The target is the phosphocarrier protein HPr from Planctomycetaceae.

Target sequence: MMEPRHIEMGDLHSCSEEVIVNLEHGLHLVPCSKIAELARSHECEIHIRKLDQVVDAKAVFDLMTLRADQGTHLIIEAEGPFAEQAVQQMRDLFENDFYVDRSRPS

Starting nanobody, numbered sequentially along its chain: EVQLVESGGGLVQPGGSLRLSCAASGFTISNYYMSWVRQAPGKGLEWIGRIGPFGGTAYNPSLQSLVTISRDNSKNTLYLQMNSLRAEDTATYYCARIEPLTFELDYWGQGTTVTVSS

Backbone model:
Amino acid sequence: MMEPRHIEMGDLHSCSEEVIVNLEHGLHLVPCSKIAELARSHECEIHIRKLDQVVDAKAVFDLMTLRADQGTHLIIEAEGPFAEQAVQQMRDLFENDFYVDRSRPS
Amino acid sequence: EVQLVESGGGLVQPGGSLRLSCAASGFTISNYYMSWVRQAPGKGLEWIGRIGPFGGTAYNPSLQSLVTISRDNSKNTLYLQMNSLRAEDTATYYCARIEPLTFELDYWGQGTTVTVSS
Repeated sequence: MMEPRHIEMGDLHSCSEEVIVNLEHGLHLVPCSKIAELARSHECEIHIRKLDQVVDAKAVFDLMTLRADQGTHLIIEAEGPFAEQAVQQMRDLFENDFYVDRSRPS
Repeated sequence: EVQLVESGGGLVQPGGSLRLSCAASGFTISNYYMSWVRQAPGKGLEWIGRIGPFGGTAYNPSLQSLVTISRDNSKNTLYLQMNSLRAEDTATYYCARIEPLTFELDYWGQGTTVTVSS
């Protein structure tokens, strides 16, 4: 096996960033819906990866298949127009716990 | 164990076409960005193009009209179609997997050699 190498691939308009699920009950329907809504507001392709599993961030039921519990590390991957902005907005969503009201049982 | 095995290389005349294959094992190629690169004798690595998990492709602009990357997910196999080959396309061709966070090539095979000669 060859060691990892960096190869110049031109202007790819690609961005990725690792995020962590901090929600006590994981990525259930509500946070997955918020992810999909944000992803659909962008023209670029947006994927979410859990280990070797990758799903379309614009598809709420695909996001549910990740079964991402609290503490799960995910990678947000974007390619296309404004990919960096899309990834930044996704990171902000994860960092703010999807703006879920923590004073009520979920 | 991750493995990539390129095949399909050989001797071809100028103007000819060739399709290279890359059989993957130890992972599912449709979950990763996959790339083709080549190295001509005495030269550095040259990026040819890539295909993403959902089928989107991007190519080196200098090769874009001459190459097509595709895959067959049922065979876990990546392909490179090359057309209008010239002597300068003589090289060892490698398929490689792209690491999702660094965008570096983390696994690639031993390569398959293409020689374009009359």

All structures and changes in binding described here are computed predictions, not measurements.

What happens when binder F103, a CDR3 residue lying against target strand residues S14, C15 and S16, takes the mutation F103S?

Result: The variant ranks lower than the starting design and cannot be placed reliably on the target. Serine is probably too small to cover the strand as the ring does.

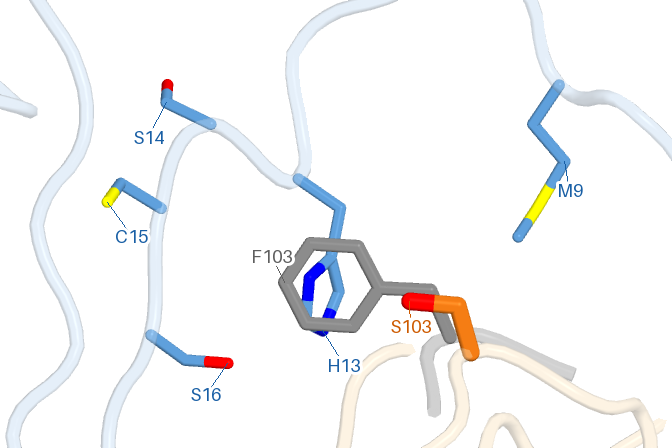
F103S near target S14, C15 and S16, with the old side chain gray, the new one orange and target residues blue. Throughout, dashed lines are the polar contacts of just the one model drawn; the discussion ignores those that don't recur across predictions.

How does F103M fare, replacing the same ring on target S14, C15 and S16 with a flexible, nonpolar chain?

Result: It is expected to be a weaker binder, and its position on the target is uncertain. Hydrophobicity alone seems insufficient here, suggesting that the flat ring matters.

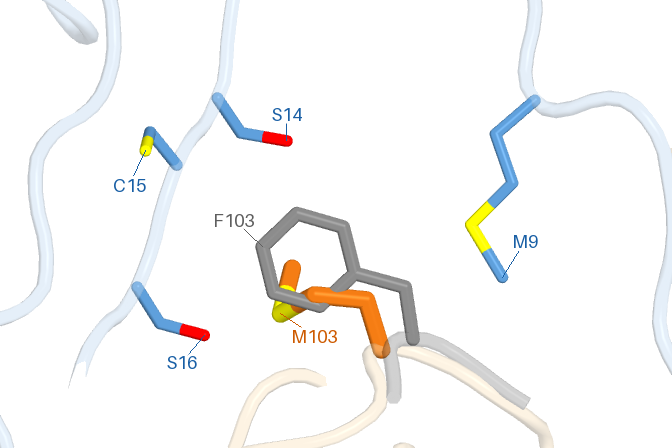
F103M beside target S14, C15 and S16.

Binder L101, also in CDR3, touches target E17 and I75. What does L101I do?

Result: The variant ranks far lower, with no dependable model of the complex. Isoleucine is the same size as leucine but branches nearer the backbone, so this site appears sensitive to shape.

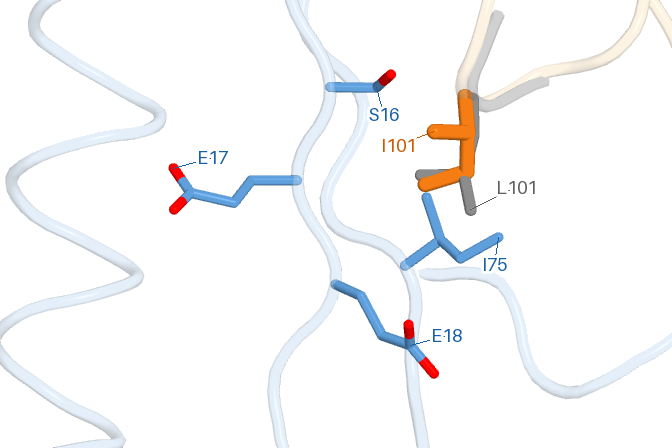
L101I with target S16, E17, E18 and I75.

What about Y33V together with Y107D? Binder Y33 in CDR1 rests against target E79 and hydrogen-bonds to it, while Y107 in CDR3 makes no lasting contact.

Result: The pair is predicted to diminish binding, and no clear binding mode emerges. Valine cannot make the bond to E79, but the new charge at 107 could also be responsible.

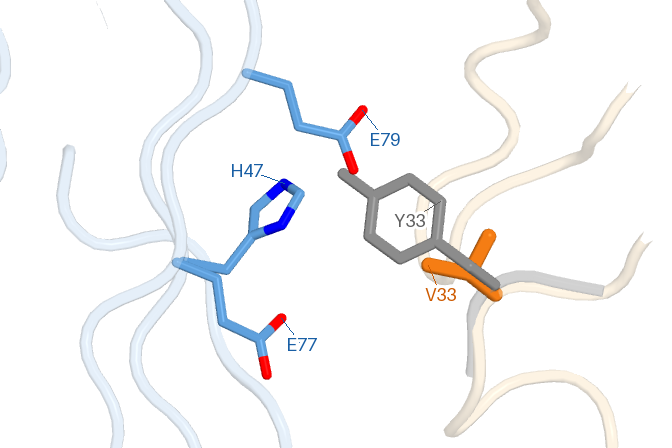
Y33V near target H47, E77 and E79.

Binder N31 in CDR1 touches target V54, hydrogen-bonds to the backbone of D52, and bonds to R49 through its own backbone. What follows from N31I?

Result: The modelled interface improves, and this variant becomes the current lead. I31 keeps the backbone bond to R49 and lies against D52 and V54, while binder F54 gains contact with target E77 and E79. Closer nonpolar packing probably outweighs the lost hydrogen bond.

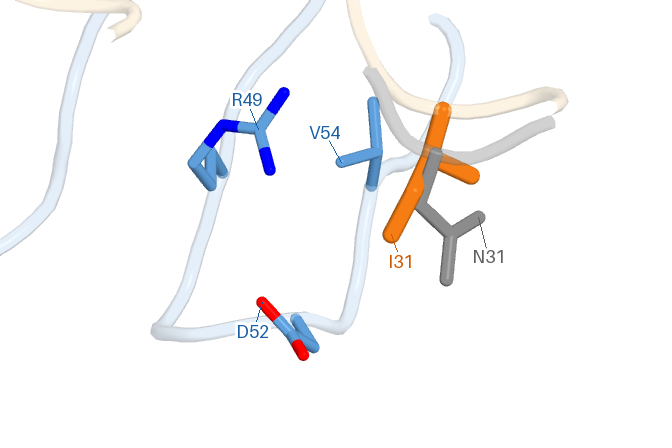
N31I beside target R49, D52 and V54.

In the current lead, Y32 in CDR1 hydrogen-bonds to target D52, and I98 in CDR3 touches target M9. How do Y32W and I98T fare together?

Result: The variant ranks lower. W32 only grazes target R49 and D52, and T98 has no persistent partner. Either lost interaction could account for the decline.

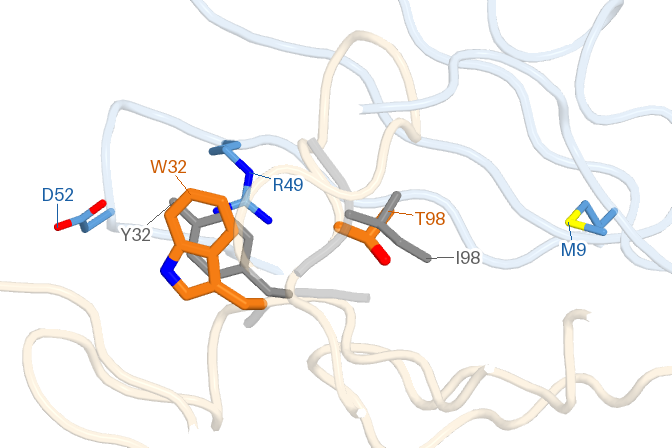
Y32W and I98T with target M9, R49 and D52.

What if I31S puts a small polar residue where the binder's isoleucine meets target D52 and V54?

Result: The modelled interface deteriorates. Serine keeps the backbone bond to target R49 and restores the bond to the D52 backbone, but gives up the packing. This supports the idea that covering V54 is worth more than that extra bond.

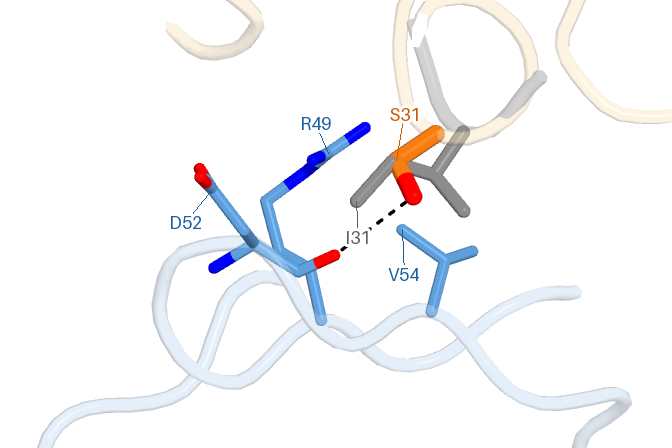
I31S near target R49, D52 and V54.

Binder G52 in CDR2 has no regular contact with the target. What does adding a side chain through G52S do?

Result: It is predicted to boost binding, and joins N31I in the current lead. S52 hydrogen-bonds to target E79, plausibly because a short hydroxyl group reaches the carboxylate without crowding it. The binder also shifts, bringing its Y33 against target S14 and moving its I98 from target M9 to I7, so the gain may extend beyond one bond.

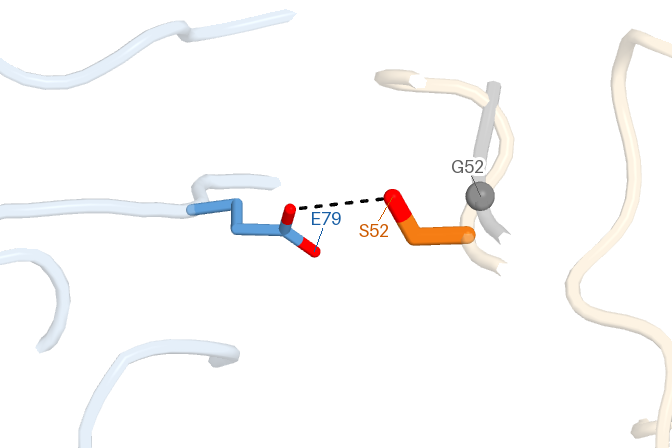
G52S beside target E79.

Further along CDR2, binder A58 just brushes target D11. What is the effect of A58H?

Result: The variant ranks far lower. H58 touches and hydrogen-bonds to target E79, but the binder moves, its Y32 losing packing with target D52 and its Y33 losing target S14. Accommodating the ring seems to cost more than the new bond returns.

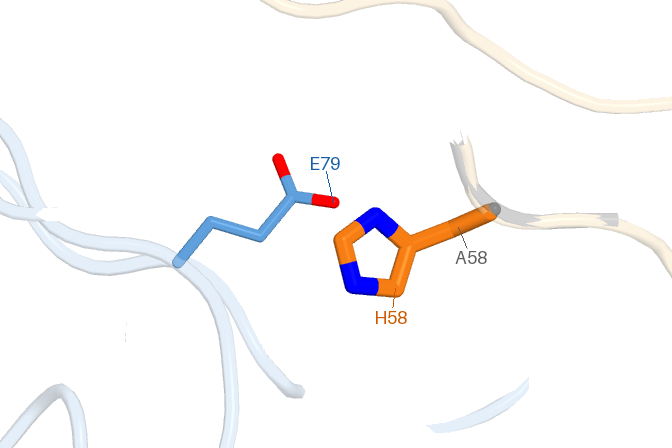
A58H and target E79, with the old binder overlaid on the new pose.

How does the longer, unbranched side chain of I31M compare with the binder's isoleucine on target D52 and V54?

Result: This variant is expected to be a much weaker binder, and its placement is unresolved. The patch apparently suits a compact, branched side chain more than nonpolar character in general.

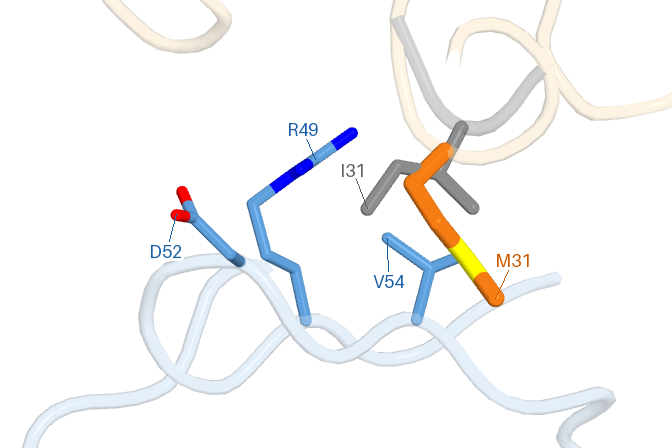
I31M with target R49, D52 and V54.

Binder P100 in CDR3 leans on target R49 and makes a backbone hydrogen bond to S16. What happens with P100D?

Result: The modelled interface deteriorates sharply, leaving no trustworthy bound arrangement. Aspartate could in principle pair with R49, but proline's rigid ring may be needed to shape the loop.

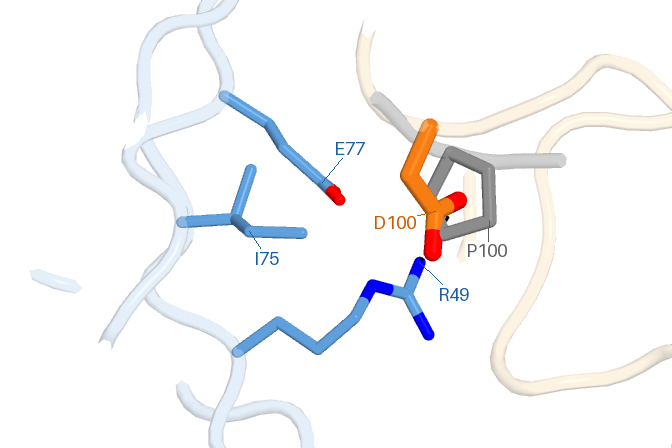
P100D near target R49, I75 and E77.

Binder Y32 lies against target D52 and hydrogen-bonds to it. What does Y32T change?

Result: The variant ranks about level with the current lead and is not carried forward. T32 makes no sustained contact, and the binder resettles, its Y33 trading bonds to target S14 and E79 for one to E77. The new contacts may offset the lost ones.

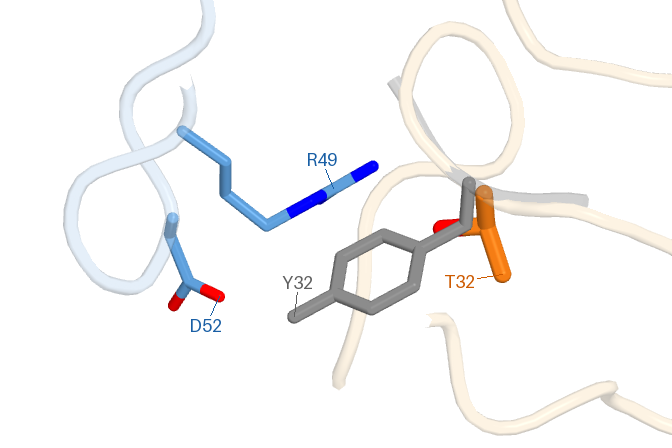
Y32T beside target R49 and D52.

With G52S now in the current lead, how does I31S fare at the contact with target D52 and V54?

Result: It is predicted to diminish binding greatly, and no reliable complex emerges. The penalty is larger than before, perhaps because the shifted binder depends more on its isoleucine.

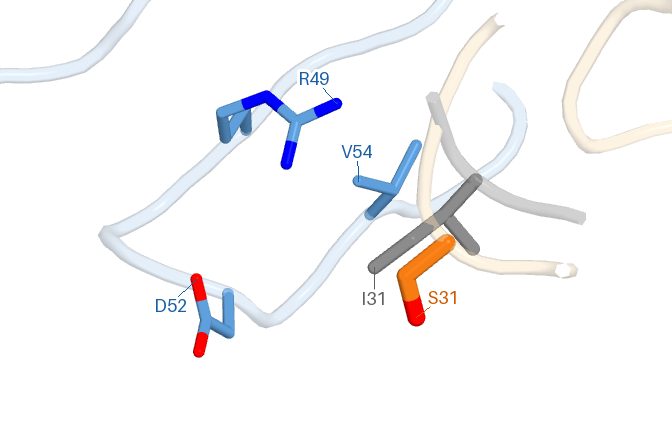
I31S with target R49, D52 and V54.

What if P100R brings a positive charge to the binder position that touches target R49 and bonds to S16?

Result: The variant ranks far lower and has no well-defined placement. Repulsion from R49 may contribute, but since both charges fare badly, losing proline is the likelier common cause.

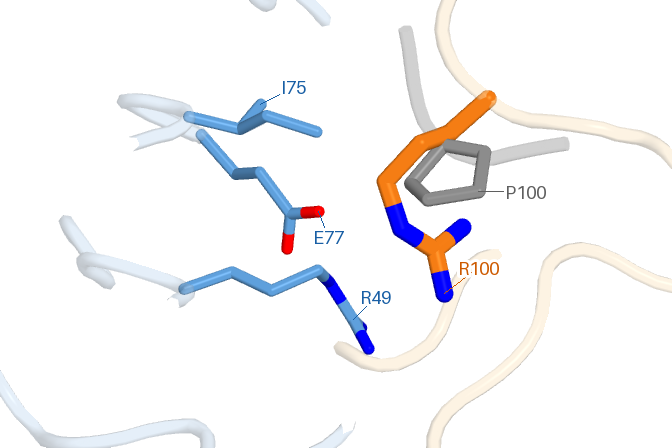
P100R near target R49, I75 and E77.

In the current lead, F103 covers target C15 and S16. How does the smaller, branched side chain of F103V perform?

Result: The variant is expected to be a weaker binder. V103 leaves the strand and only skims target H6 and M9, while the binder shifts and its Y33 and R50 lose their bonds to target S14. As with serine and methionine, the missing ring is the probable reason.

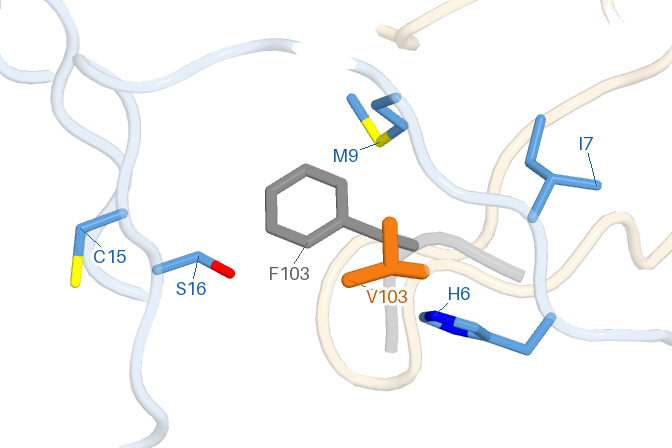
F103V among target H6, M9, C15 and S16.

What do Y33R and F54Y do together? Binder Y33 hydrogen-bonds to target S14 and E79, and F54 in CDR2 touches target E45, H47, E77, A78 and E79.

Result: The modelled interface improves, and both mutations enter the current lead. R33 forms a salt bridge with E79, while Y54 keeps most of the ring's contacts and adds a hydrogen bond to E77. Binder positions 33 and 50 no longer bond to target S14. A positive charge and a hydroxyl both plausibly suit this acidic patch, but their contributions cannot be separated.

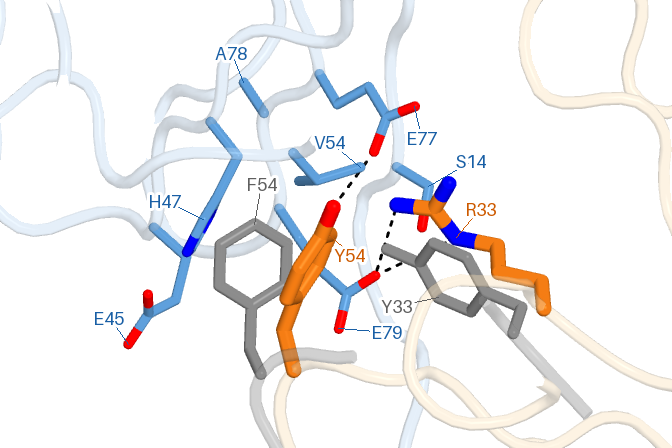
Y33R and F54Y with target S14, E45, H47, E77 and E79.

Binder L101 now nestles among target S16, E17, E18 and I75. What comes of the polar mutation L101N?

Result: It is predicted to diminish binding severely, and the bound position is left in doubt. Asparagine branches like leucine but probably lacks the nonpolar surface to cover I75. Taken with L101I, this suggests that both shape and hydrophobicity count.

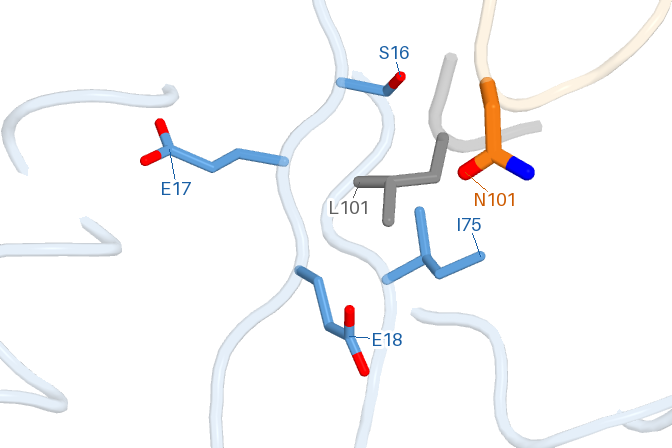
L101N beside target S16, E17, E18 and I75.

The best design overall carries N31I, Y33R, G52S and F54Y. It ranks far higher than the starting nanobody, and its interface is modelled with confidence.

Final sequence: EVQLVESGGGLVQPGGSLRLSCAASGFTISIYRMSWVRQAPGKGLEWIGRISPYGGTAYNPSLQSLVTISRDNSKNTLYLQMNSLRAEDTATYYCARIEPLTFELDYWGQGTTVTVSS

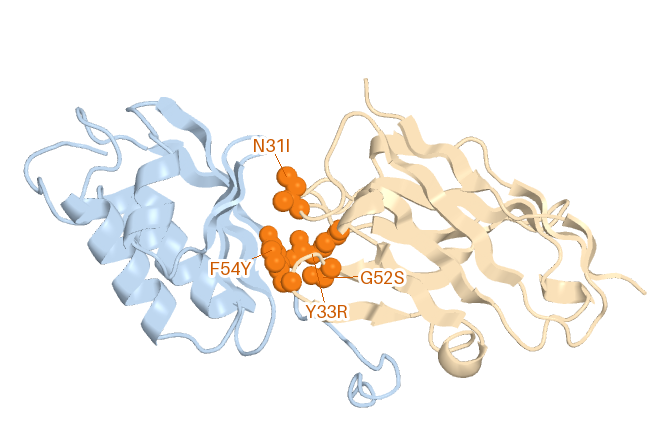
The final complex, with the target pale blue, the binder pale orange and side chains that differ from the start as orange spheres.

What does this target want from a binder?

In CDR3, the predictions favor a rigid P100, a leucine at 101 and an aromatic F103 along the target strand from S14 to E18. In CDR1, they favor a compact, branched, nonpolar I31 against target D52 and V54, whereas the bond from binder Y32 to D52 appears dispensable. Around target E77 and E79, they favor positive charge and hydrogen-bond donors: a small S52, plus R33 and Y54 as a pair.

They disfavor a charge at binder position 100, altered branching or polarity at 101, nonaromatic replacements at 103, serine or methionine at 31, and histidine at 58, whose added hydrogen bond comes at the expense of existing contacts.